The target is a DUF4168 domain-containing protein from Flavobacteriaceae, of which the sequence shown may be a single domain. Its binding site is a helical surface combining hydrophobic side chains with many glutamines and several glutamates.

Target sequence: MMLKTMKLKSMLLAAGMLTATLSFAQTAPIPQQQNQSQIDVSDAELNKFAKVFQGLQVANQDIQGKMMAVIEAEEMDVATFNKIHKAKLENTEVDAAPEDIKKHEKAVEKIEVMQVDFQKQMESLITDSGLSIERYQEIATAMQADQELQQRLQKILMG

Starting 75-residue minibinder: NKAADLLPKLQKDPGLSKPVKLMIIFFILIIIINSNLKDDDDDDDDDDDDDDDARQSAIFALIFILVAIRRERRQ

Every structure and effect described here is a computed prediction, not a measurement. The binder engages the site mainly through helices 2 and 3. Each step makes two substitutions in the parent, the best binder up to that point, and is judged against it.

## Step 1: N36D and L37N

In binder helix 2, N36 hydrogen-bonds to target Q150 and L37 rests against target Q154. The variant is expected to bind about as tightly as the parent, which is retained. The pose shifts and both new residues only graze the target, suggesting that the original contacts contribute little.

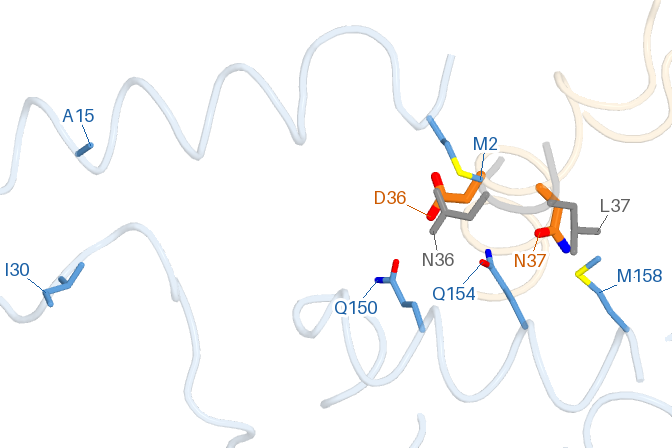
N36D and L37N near target Q150, Q154 and M158, with old side chains in gray, new ones in orange and target residues in blue. Throughout, dashed lines are the polar contacts of just the one model drawn; the text goes by what most predictions agree on, which may be fewer bonds.

## Step 2: P19M and L66R

P19 in helix 2 contacts target Q119, while L66 in helix 3 forms a backbone hydrogen bond with target H85. The pair is a predicted gain for binding and is carried forward.

M19 reaches target Q119, M122 and E123, and R66 keeps the backbone bond while adding target L89. The pose shifts, bringing binder I25 and L29 against target Q144 but costing several contacts, including binder Q11's hydrogen bond to Q144. Both longer side chains plausibly cover more surface, although neither is tested alone.

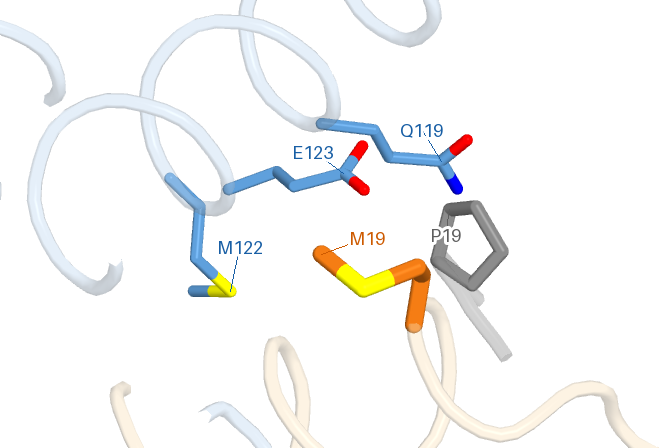
P19M beside target Q119, M122 and E123.

## Step 3: K12E and D39G

Neither K12 in helix 1 nor D39 in helix 2 contacts the target consistently. With these substitutions, predicted affinity holds steady and the parent stays. The new residues also lack stable contacts, which probably explains why the charge changes are tolerated.

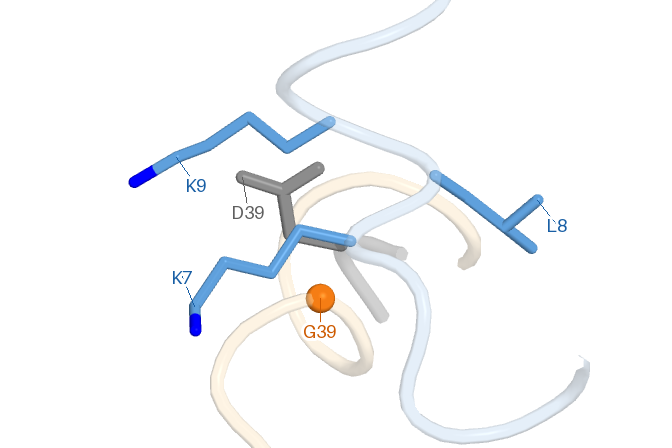
D39G with target K7, L8 and K9.

## Step 4: L29I and F60L

L29 in helix 2 lies against target F49, F53, A140, M143 and Q144, and F60 in helix 3 against target Q64, M67 and M68. Modelled binding is enhanced, and this variant becomes the parent.

I29 retains only F53, A140 and M143, while L60 keeps all three partners. In the shifted pose, binder Q11 regains its bond to target Q144, and binder V67 meets target V108 and E112. The more compact side chains may let the helices seat better, but their separate effects are unresolved.

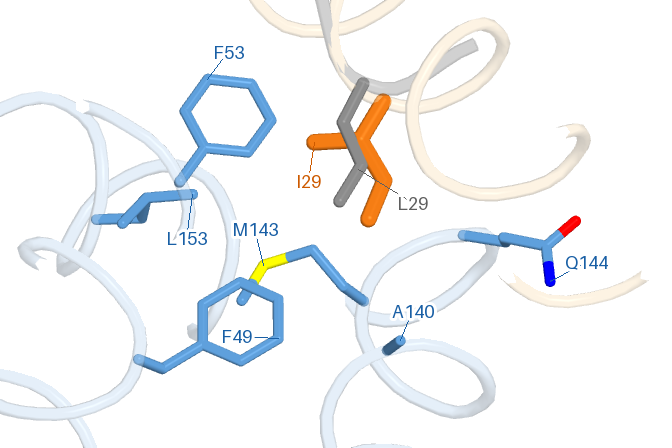
L29I among target F49, F53, A140, M143 and Q144.

## Step 5: I59E and R71H

In helix 3, I59 only brushes target V78, and R71 lies against target E112. The variant is predicted to bind better and is adopted.

E59 makes fuller contact with V78, perhaps through the nonpolar stem of its side chain, and H71 stays against E112. Removing a positive charge beside a glutamate is not an obvious advantage, and the contacts do not clearly explain the gain.

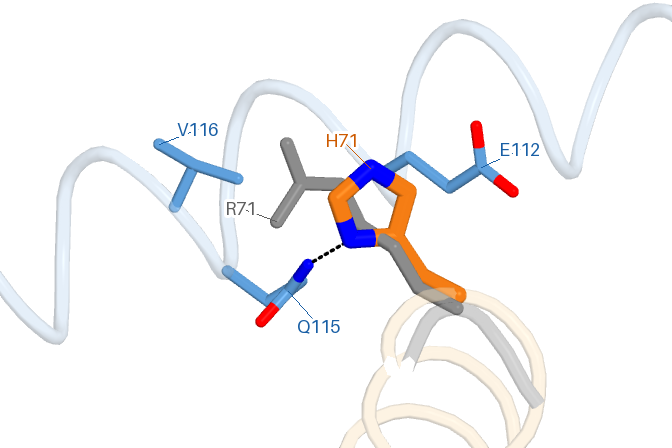
R71H beside target E112, Q115 and V116.

## Step 6: N1S and N36Q

The binder's terminal N1 has no lasting target contact, and N36 hydrogen-bonds to target Q150. One would expect this variant to bind as tightly as the parent, so it is set aside. S1 remains free, while the longer Q36 bonds to both Q150 and Q154. The extra bond may add little because water competes for such polar groups.

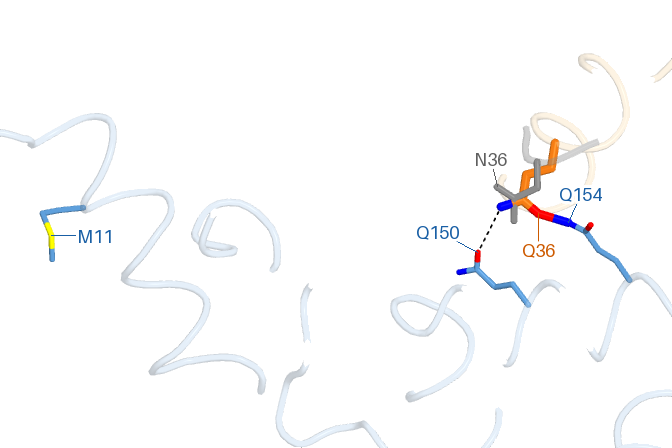
N36Q with target Q150 and Q154.

## Step 7: N1S and I69V

Neither N1 nor I69 in helix 3 engages the target steadily. The pair is neutral for predicted binding and is not kept. V69 grazes target L89, binder V67 gains a backbone bond to target H85, and binder R70 loses its salt bridge with target E105. These changes may be minor or may cancel.

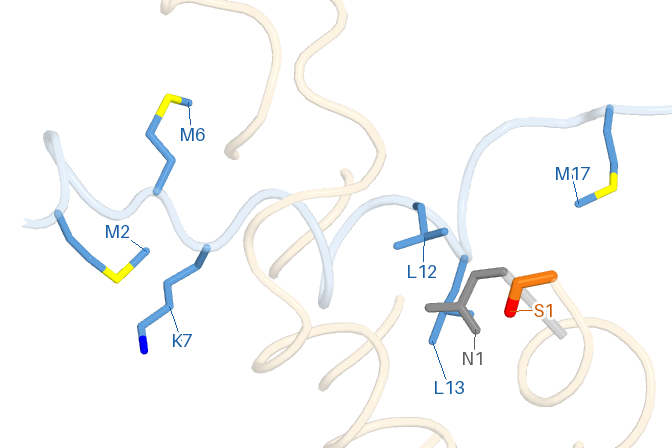
N1S with target M2, M6 and K7.

## Step 8: V20F and D44A

V20 in helix 2 skims target Q119, and loop residue D44 has no regular partner. Predicted affinity falls, and the parent is retained.

F20 still only skims Q119, and A44 remains unengaged. The pose shifts: helix 3 gains contacts, but binder M23 loses target Q119 and M122. The bulky ring may displace helix 2, though an effect of the loop substitution cannot be excluded.

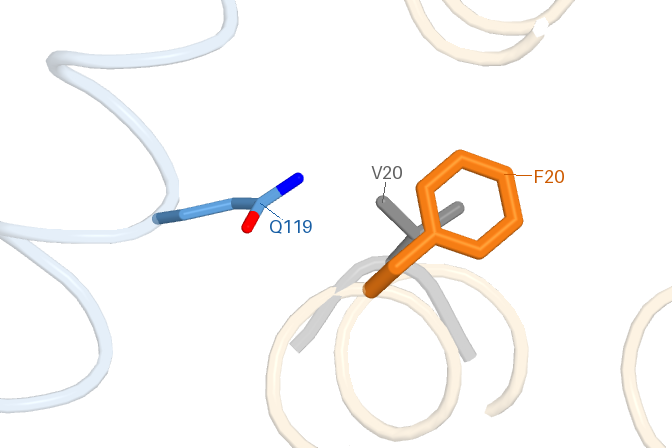
V20F beside target Q119.

## Step 9: S35Y and D39M

S35 and D39 in helix 2 both lack persistent target contacts. Computed binding is essentially unaffected, and the parent stands. In a shifted pose, Y35 meets target T19 and binder L37 meets target M158, while M39 stays free. These contacts are probably too peripheral to matter.

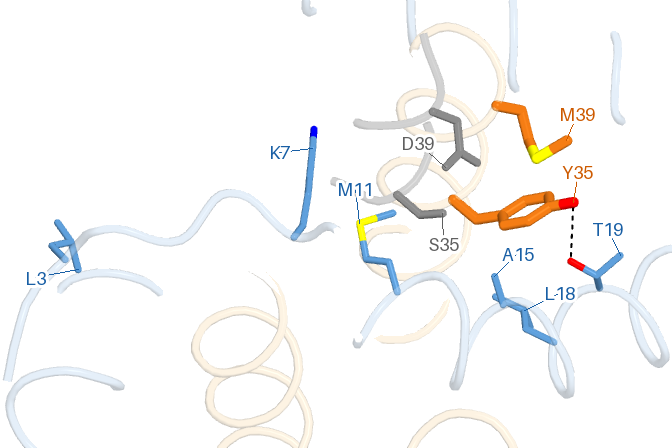
S35Y and D39M with target M11, A15, L18 and T19.

## Step 10: N1S and S35Y

These substitutions are now combined, at two positions without stable target contacts. The prediction shows neither gain nor loss, so neither is kept. S1 stays free, and Y35 does not reach target T19 this time, suggesting that contact is incidental. The bridge from binder R70 to target E105 again disappears.

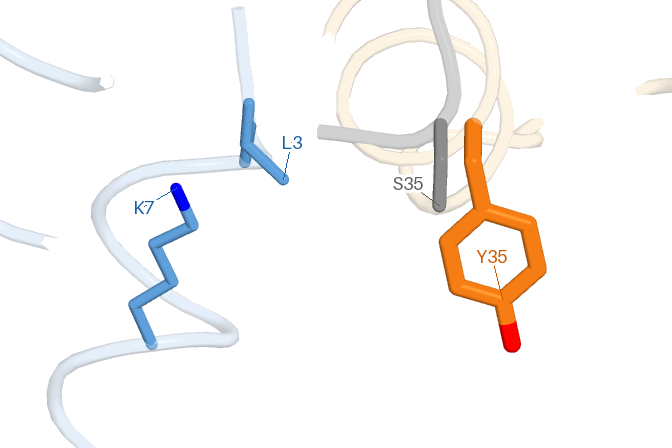
S35Y with target L3 and K7.

## Step 11: K18R and L37R

K18 in helix 2 lies against target I133 and Q137 and forms a salt bridge with target E134, while L37 now only grazes target Q154. The variant is expected to match the parent, which stays.

The pose shifts, and R18 keeps the packing but exchanges the bridge for a hydrogen bond to Q137. R37 remains marginal. Either long, basic side chain seems to suit position 18.

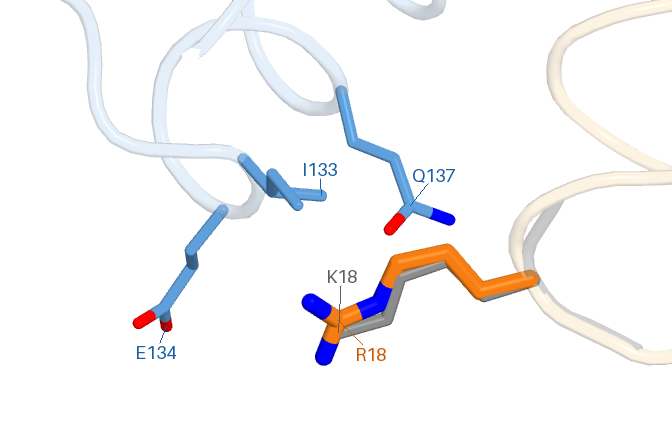
K18R beside target I133, E134 and Q137.

## Step 12: E59M and A61R

In helix 3, E59 contacts target V78 and A61 lightly touches target Q64. The pair is a predicted loss for binding and is discarded.

The new residues keep the same partners, but across the interface binder L22 loses target M122, and binder M23 loses target Q119 and M122. Weaker helix 2 packing may account for the loss, as in step 8, although the local contacts do not reveal which substitution causes it.

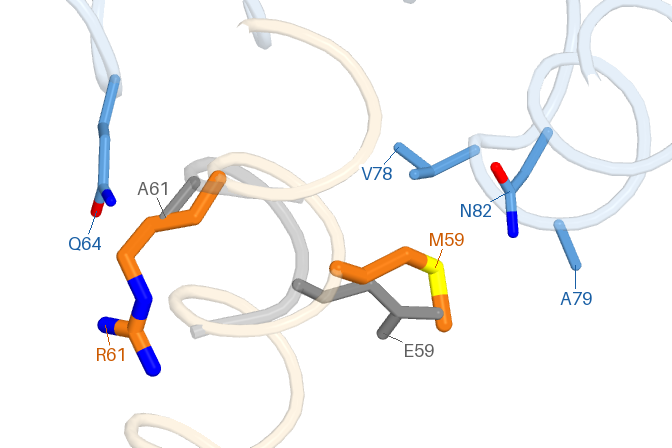
E59M and A61R with target Q64, V78 and N82.

## Step 13: K38E and D44Q

K38 in helix 2 and D44 in the loop make no sustained target contact. Modelled affinity stays level, and the parent is unchanged. Both replacements remain unengaged, and binder R70 loses its bridge to target E105. Tolerating the loss of D44's charge here suggests that this charge is not what mattered in step 8.

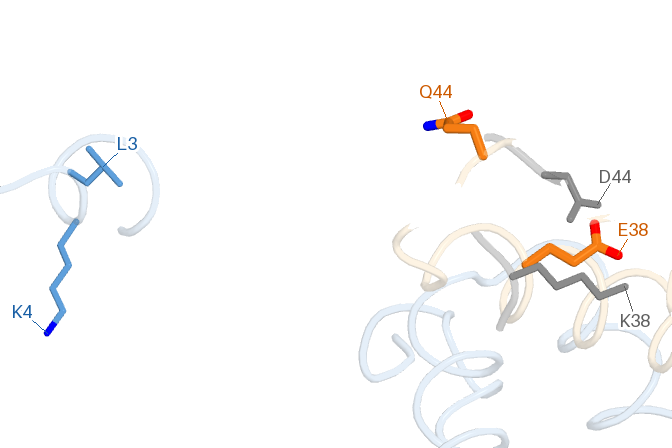
K38E and D44Q with target L3 and K4.

## Step 14: F26L and L60M

F26 in helix 2 spans target F53, L56, Q57, N60 and F118, and binder L60 contacts target Q64, M67 and M68. Predicted binding is unaffected overall, and the variant is not adopted.

L26 gives up Q57 and N60 but gains target M122, while M60 adds target V78. Elsewhere, contacts are both made and broken, with binder M23 losing M122 and binder I30 gaining Q57. Both positions appear to accept alternative hydrophobic shapes, at least in combination.

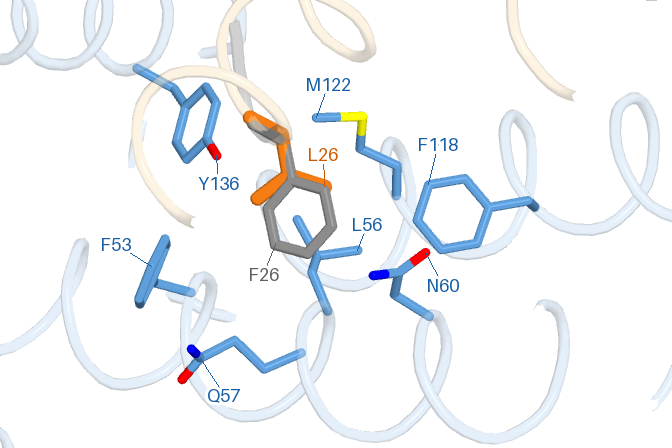
F26L among target F53, L56, Q57, N60, F118 and M122.

## Step 15: I29L and Q56R

I29 contacts target F53, A140 and M143, and Q56 in helix 3 brushes target M68. The variant is predicted to bind neither better nor worse, so the parent remains.

L29 recovers target F49 and Q144, R56 settles against M68, and binder R70's bridge to target E105 is lost. This tolerated reversion hints that F60L mattered more in step 4, but the accompanying Q56R prevents a firm assignment.

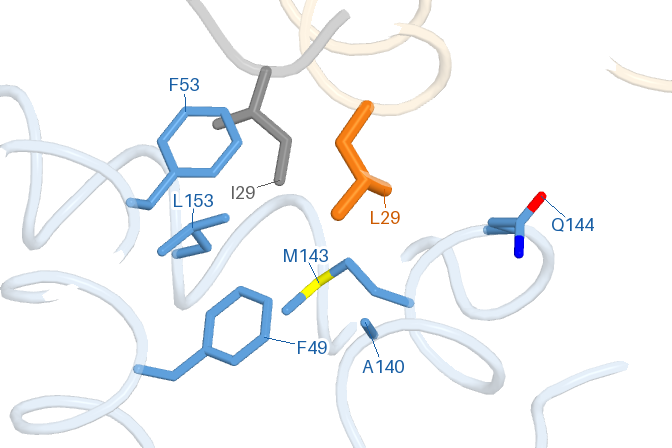
I29L among target F49, F53, A140, M143 and Q144.

## Step 16: S35G and D39E

Binder S35 and D39 have no steady partners on the target. The variant is expected to bind as tightly as the parent and is not carried forward. Neither replacement engages, although binder V67 gains a backbone bond to target H85. Both positions again appear permissive.

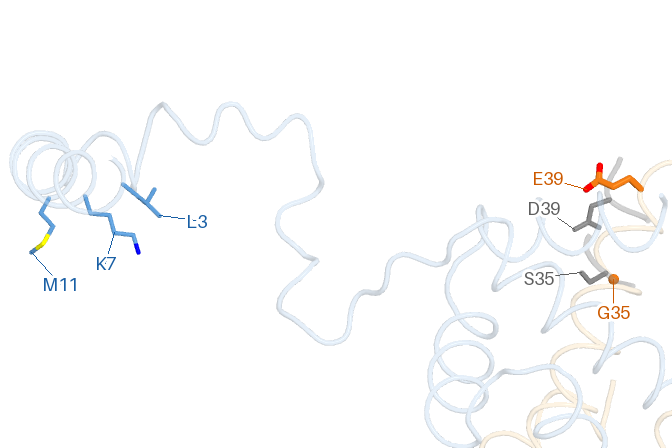
S35G and D39E with target L3, K7 and M11.

## Step 17: D44G and S57Q

D44 is unengaged, while S57 in helix 3 makes backbone and side-chain hydrogen bonds with target Q64. The pair leaves predicted binding about the same, and the parent is kept. G44 stays free, and Q57 preserves the backbone bond while replacing the other with packing, apparently an even exchange.

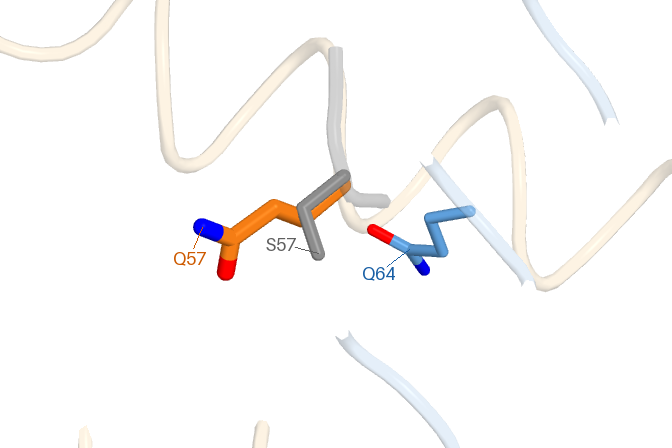
S57Q beside target Q64.

## The final design

The best design comes from step 5 and carries P19M, L29I, I59E, F60L, L66R and R71H. It is predicted to bind far better than the starting binder, with a confidently modelled interface.

Final sequence: NKAADLLPKLQKDPGLSKMVKLMIIFFIIIIIINSNLKDDDDDDDDDDDDDDDARQSAELALIFIRVAIRHERRQ

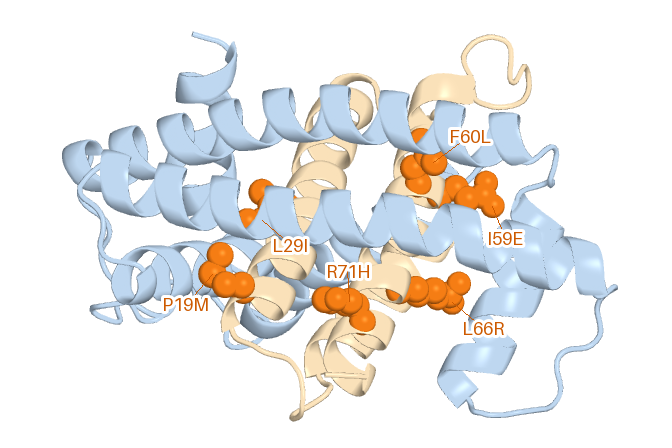
The final complex, with the target in pale blue, the binder in pale orange and side chains that differ from the start as orange spheres.

## What the target wants

The predictions favor two hydrophobic helical faces. On binder helix 2, M19, L22 and M23 cover the region around target M122, while F26, I29, I30 and I33 surround target F53. On helix 3, L60, I63, F64 and V67 cover target M67, F81, F118 and I111. Binder position 26 appears to accept phenylalanine or leucine, 29 either isoleucine or leucine, and 60 leucine or methionine.

At the binder's margins, the models favor a long basic residue at 18 near target E134, and the retained set of E59, R66 and H71, though each arrived with another substitution. Extra hydrogen bonding at 36 brings no predicted benefit, nor do the changes tried at 1, 12, 35, 37, 38 and 39, and R70's salt bridge appears dispensable.

The combinations to avoid are V20F with D44A and E59M with A61R. Both put a bulky residue at a position that only grazes the target, and both pull binder M23 away from target Q119 and M122 while weakening predicted binding.